User: What surface does this minibinder cover on its target, the regulatory protein LuxR from Sphingobacterium?

Target sequence: MSHFKIVNQRIPAGIEGKGYEFFYSEKDQVIKCTHMGRTIVWDDVPEEGLEIIYEDMAKHPDVVMHIKDWNIHDPREMAKQYIFCRFGDFDGDPDIDENGKVGYAEYFDCGLRGVCKYEGKICTTIKLENGELTKRELEVLKLVAKGKLNKEIADELEIVEHTVNSHIQNIQQKGNFFRKLEMIVFAKDRNLV

Starting binder, 63 residues: SLEELLIKYKRDLFYWKMMYKVYRLYPGSSEEEIEEAKKKAEFYREIVEELEKLVEEERKRNQ

Reply: It covers a mostly helical face, running from the target's acidic Glu47 and Glu51, across Tyr54, Met57 and Ala58, to a nonpolar patch of Pro61, Val64 and Met65. Target Pro75, Arg76 and Met78 form one edge. The binder meets this face with its first helix and the following loop. All structures and changes in binding described here are computed, not measured.

User: What does Y15F/M18W/V22F do to the starting binder?

Reply: It is computed to be strongly unfavorable. The variant cannot be placed reliably on the target, so its contacts are unknown. Originally, binder Tyr15 lies against target Tyr54, Pro75 and Met78, while binder Met18 and Val22 meet around target Val64. Larger rings may crowd that area, but no single substitution can be blamed.

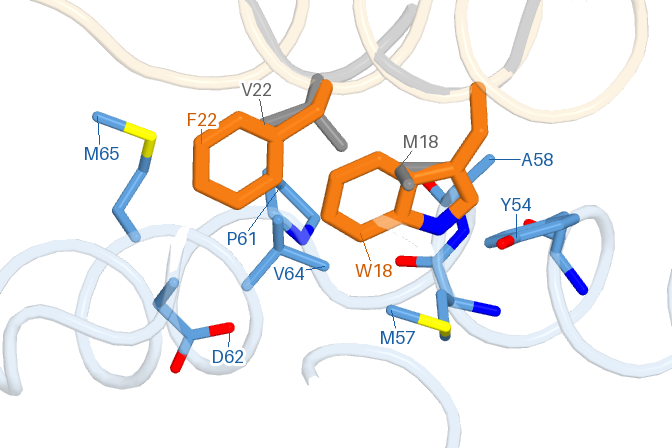
M18W and V22F laid onto the earlier pose near target Tyr54, Pro61 and Val64, with old side chains gray, new ones orange and target residues blue. The close-ups each come from a single predicted structure, whose polar contacts are dashed; the description keeps to bonds found in a majority of the models.

User: What about Y15H?

Reply: This substitution is computed to be unfavorable. Binder His15 hydrogen-bonds to target Tyr54, but trades Pro75 and Met78 for Leu50 and Arg76. The binder shifts, separating its Phe14 from target Tyr54 and its Met18 from target Met57. The new contacts apparently do not repay those losses.

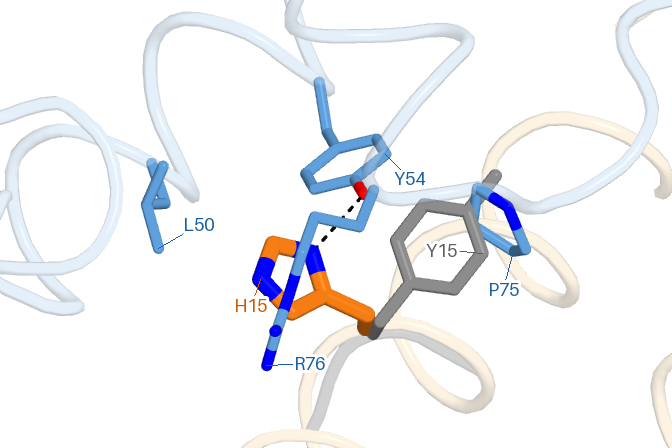
Y15H near target Leu50, Tyr54, Pro75 and Arg76, with the old binder laid onto the new pose.

User: And I7K?

Reply: I7K is computed to be favorable, and this variant becomes the running best. Both side chains rest against target Glu47. A positive lysine probably suits that acidic neighbor better than a nonpolar isoleucine, although no salt bridge between them is modelled.

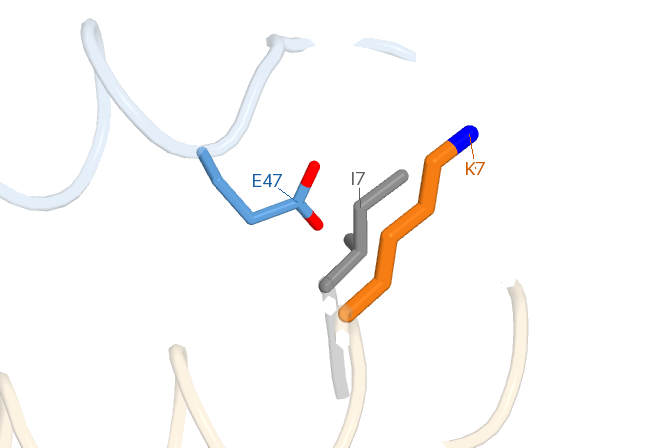
I7K beside target Glu47.

User: How does R11K fare?

Reply: The computed effect is strongly unfavorable. In the running best, binder Arg11 forms a salt bridge with target Glu47, touches Leu50 and sits near the like-charged Arg76. Lysine still touches Glu47 and Leu50 but loses the bridge, perhaps because its shorter side chain positions the charge differently.

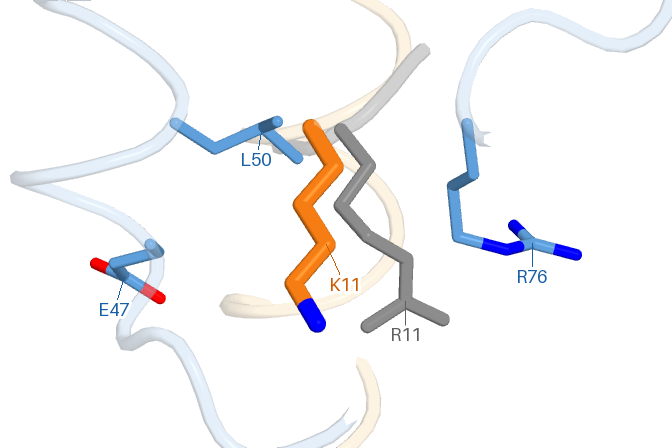
R11K with target Glu47, Leu50 and Arg76.

User: What happens with E31Q?

Reply: It is computed to be neutral and is not carried forward. Position 31 lies on the binder's second helix, where neither side chain consistently reaches the target, which probably explains the indifference.

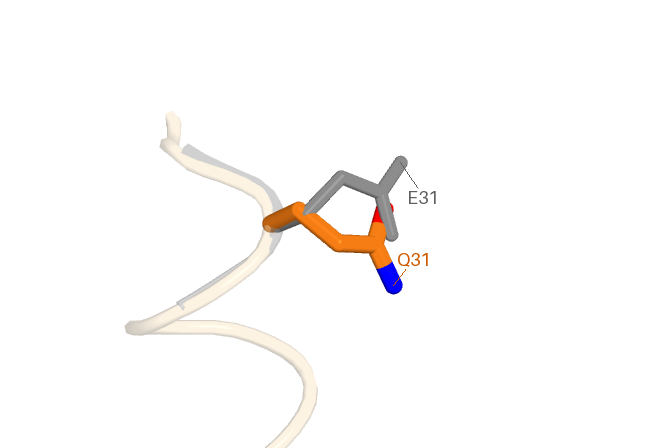
E31Q, with no target residue close enough to draw.

User: And K21T?

Reply: Predicted binding is essentially unchanged, so Lys21 stays. Either residue contacts target Ala58 from the binder's first helix, suggesting that this contact needs neither lysine's length nor its charge.

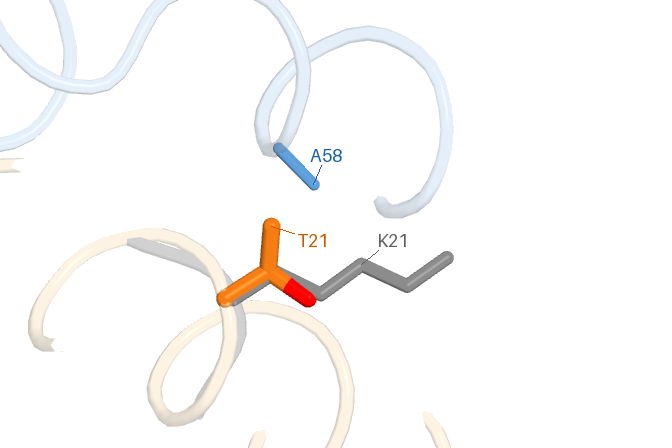
K21T beside target Ala58.

User: What comes of R11F/K21L/Y26F?

Reply: Together they are computed to be highly unfavorable, and no dependable arrangement of the complex emerges. Phenylalanine cannot reproduce the salt bridge from binder Arg11 to target Glu47. The binder also loses its Lys21 charge and the hydroxyl of loop residue Tyr26, which lay against target Pro61, Asp62 and Met65. Their separate costs are unresolved.

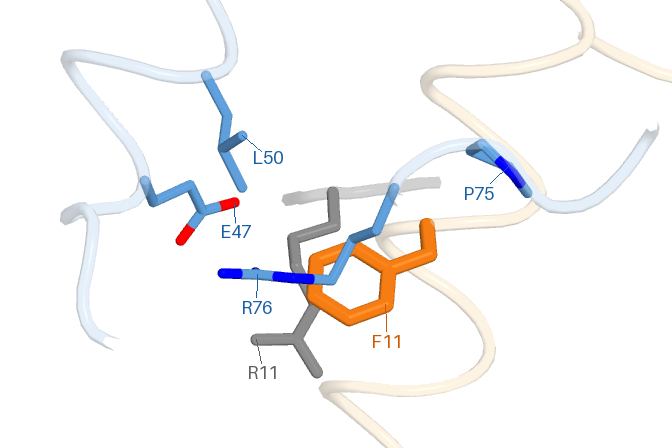
R11F with target Glu47, Leu50, Pro75 and Arg76.

User: How about F14Y/Y15H/I34V?

Reply: That variant is computed to be unfavorable. Binder Tyr14 keeps phenylalanine's contacts with target Glu47, Glu51 and Tyr54, and position 34, on the second helix, has no lasting contact either way. Binder His15 retains target Tyr54 and Pro75 but misses Met78, a possible cost of its smaller ring, though the substitutions are not separated here.

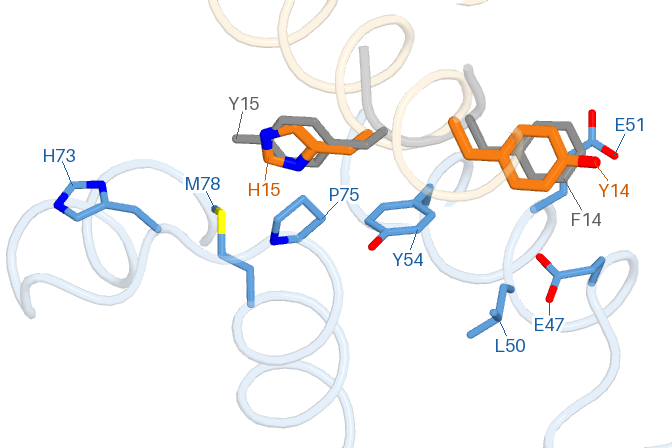
F14Y and Y15H near target Glu47, Glu51, Tyr54, Pro75 and Met78.

User: What does K7R/Y15L/M19Y give?

Reply: A large unfavorable change is computed, with the binder's placement left uncertain. Beforehand, binder Lys7 touches target Glu47, binder Tyr15 lies by target Tyr54, and binder Met19 meets target Lys68. Removing one aromatic ring and adding another may spoil the fit, but there are no trustworthy new contacts to confirm that.

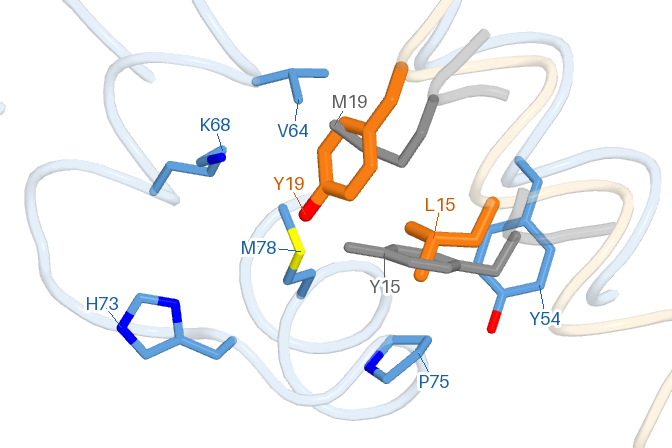
Y15L and M19Y near target Tyr54, Val64, Lys68 and Pro75.

User: What does Y15H do now that Lys7 is present?

Reply: It is again computed to be unfavorable. Binder His15 hydrogen-bonds to target Tyr54 and Arg76 but leaves Pro75 and Met78. As the binder shifts, its Asp12 gains a salt bridge to target Arg76, while target Glu47 loses its contact with binder Lys7 and its bridge to binder Arg11. Added polar bonds seem not to compensate for the displacement.

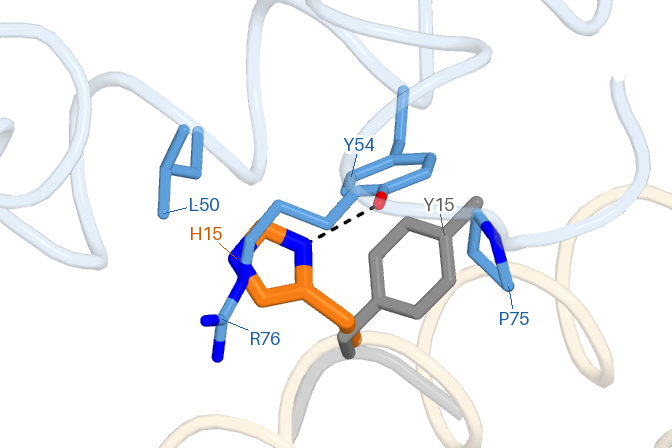
Y15H among target Leu50, Tyr54, Pro75 and Arg76, with the old binder overlaid on the new pose.

User: And K17L?

Reply: The prediction is unfavorable. Lys17, on the binder's first helix, forms a salt bridge with target Glu51, whereas leucine finds no stable partner on the target. Losing that charge pair is the likely cost.

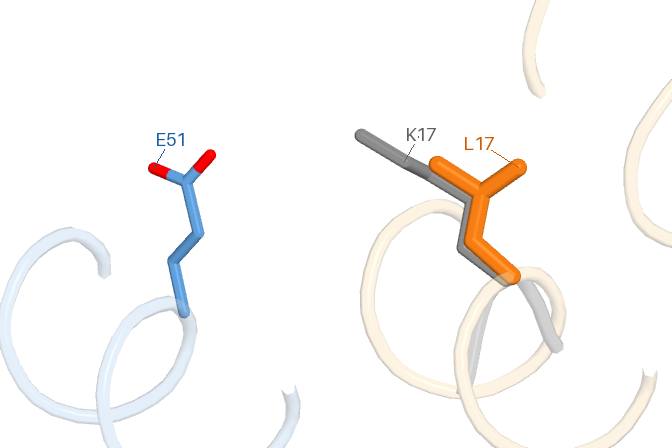
K17L beside target Glu51.

User: What about R11V/F14W/Y15H?

Reply: This combination is computed to be favorable and becomes the running best, retaining Lys7. Binder Val11 touches target Tyr54, giving up arginine's bridge to target Glu47 but also its likely repulsion from target Arg76. Binder Lys10 now bridges to Glu47 instead. Binder Trp14 adds target Leu50 to phenylalanine's contacts, and binder His15 sits against target Tyr54 and Pro75. No substitution can take sole credit, but since Y15H alone is unfavorable, its neighbors appear to offset or alter its effect.

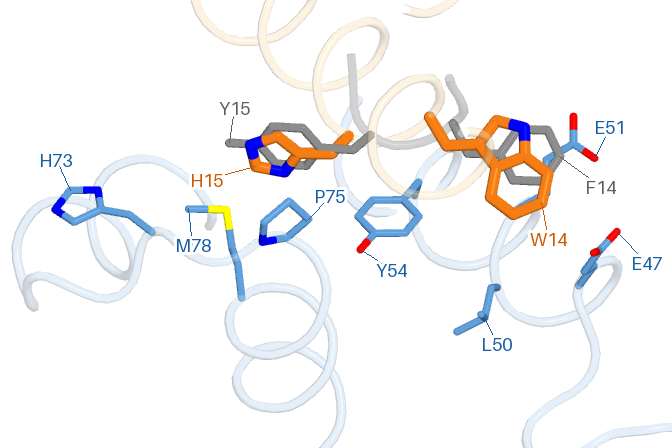
F14W and Y15H with target Glu47, Leu50, Glu51, Tyr54 and Pro75.

User: How does V22I compare with that design?

Reply: It is computed to be strongly unfavorable. Isoleucine keeps valine's contacts with target Pro61, Val64 and Met65 and adds Ala58. However, binder Met19, Lys21 and Leu25 lose touch with target Val64, Ala58 and Pro61, respectively. One extra carbon may be enough to prop the helix away from the surface.

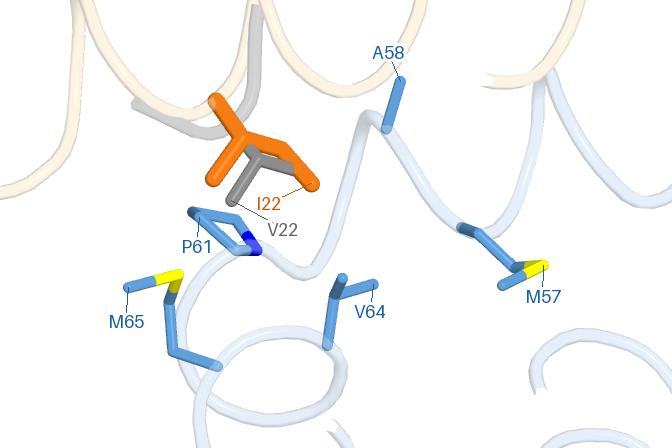
V22I among target Ala58, Pro61, Val64 and Met65.

User: And W14Y?

Reply: The computed effect is about neutral, so Trp14 stays. Tyrosine loses target Leu50 and the binder's Lys10 bridge disappears, but binder Val11 picks up target Glu47 and Leu50, possibly compensating. The earlier gain therefore does not seem to require tryptophan specifically.

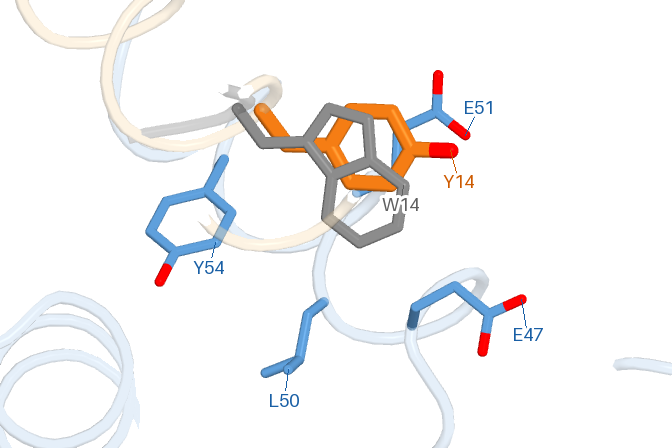
W14Y with target Glu47, Leu50, Glu51 and Tyr54.

User: What happens with K7Y/D12N/M18W?

Reply: These are computed to be highly unfavorable, leaving no credible bound geometry. In the running best, binder Lys7 meets target Glu47, binder Asp12 only grazes target Pro75, and binder Met18 nestles among target Tyr54, Met57, Ala58 and Val64. Both variants containing Trp18 fare badly, which suggests crowding, although neither isolates it.

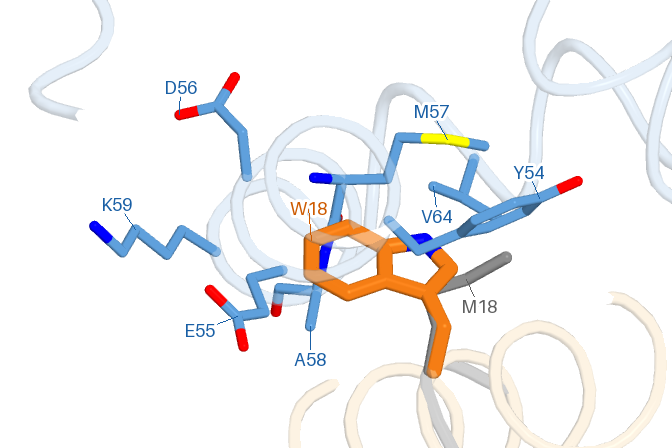
M18W laid onto the earlier pose near target Tyr54, Met57, Ala58 and Val64.

User: What about M18I?

Reply: Isoleucine here is computed to be strongly unfavorable. It no longer reaches target Met57, and binder Trp14, His15 and Met19 lose target Glu47, Tyr54 and Val64, respectively. Binder Lys7 and Lys21 gain hydrogen bonds to the target backbone, apparently too little recompense. A shorter, branched side chain may seat the helix less well.

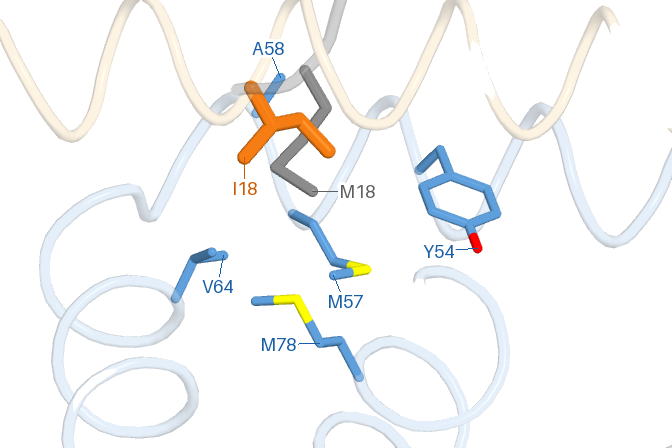
M18I among target Tyr54, Met57, Ala58 and Val64.

User: How does K10N/M18L/L25F fare?

Reply: The outcome is computed to be very unfavorable. Binder Asn10 merely brushes target Glu47, losing lysine's salt bridge. Binder Leu18 and Phe25 keep their predecessors' partners, but binder Val11 leaves target Tyr54 and binder Tyr26 leaves target Asp62. A new bridge from binder Glu33 to target Lys68 does not rescue the variant. The lost charge pair and altered shapes could each contribute.

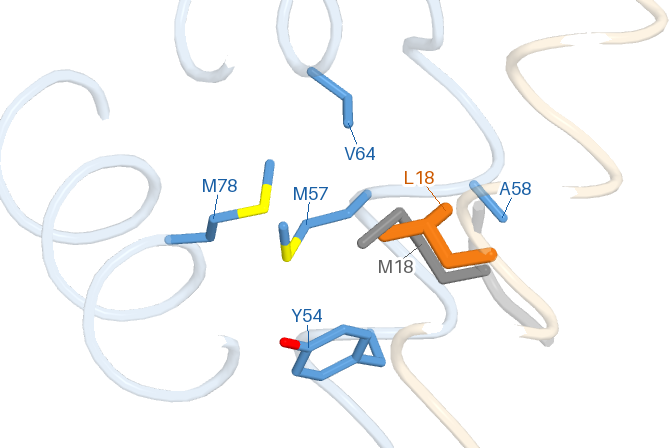
M18L near target Tyr54, Met57, Ala58 and Val64.

User: And V22A?

Reply: V22A is computed to be unfavorable. Alanine retains target Pro61 but falls short of Val64 and Met65. Taken with V22I, this suggests a site sensitive to size, which alanine underfills and isoleucine overfills.

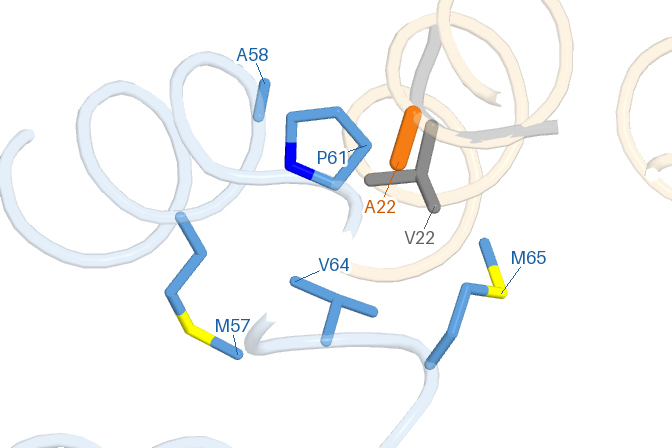
V22A near target Pro61, Val64 and Met65.

User: Which design is best overall?

Reply: The best carries I7K/R11V/F14W/Y15H. Its predicted binding is far more favorable than the starting design's, and its interface is modelled with confidence.

Final binder: SLEELLKKYKVDLWHWKMMYKVYRLYPGSSEEEIEEAKKKAEFYREIVEELEKLVEEERKRNQ

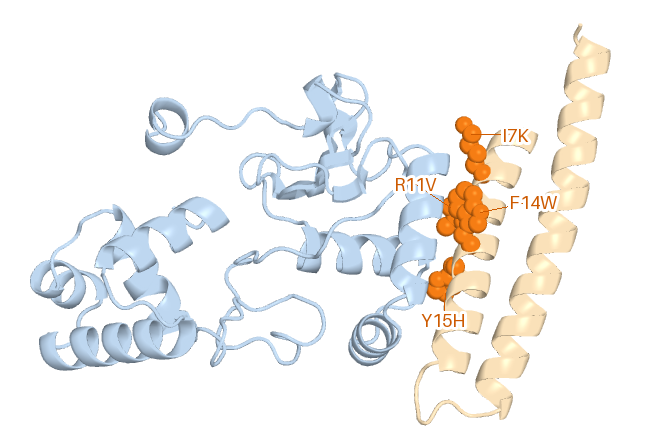
The whole final complex, with the target pale blue, the binder pale orange and side chains that differ from the start as orange spheres.

User: What does this target want from a binder?

Reply: The predictions favor a helix with a closely fitted nonpolar center: flexible Met18 against target Tyr54, Met57, Ala58 and Val64, and compact Val22 against target Pro61, Val64 and Met65. Binder Met19, Tyr23, Leu25 and Tyr26 surround that patch, though none is varied alone.

At the acidic end, they favor lysines at binder positions 7 and 10 near target Glu47, and at 17 for target Glu51. Binder Val11, Trp14 and His15 are favored as a set around target Tyr54, with tyrosine about equally good at 14. Binder positions 21 and 31 tolerate the substitutions tried.

The predictions argue against isoleucine at 18, and probably tryptophan too, against enlarging or shrinking Val22, against introducing His15 alone, and against giving up a salt bridge without compensating contacts nearby.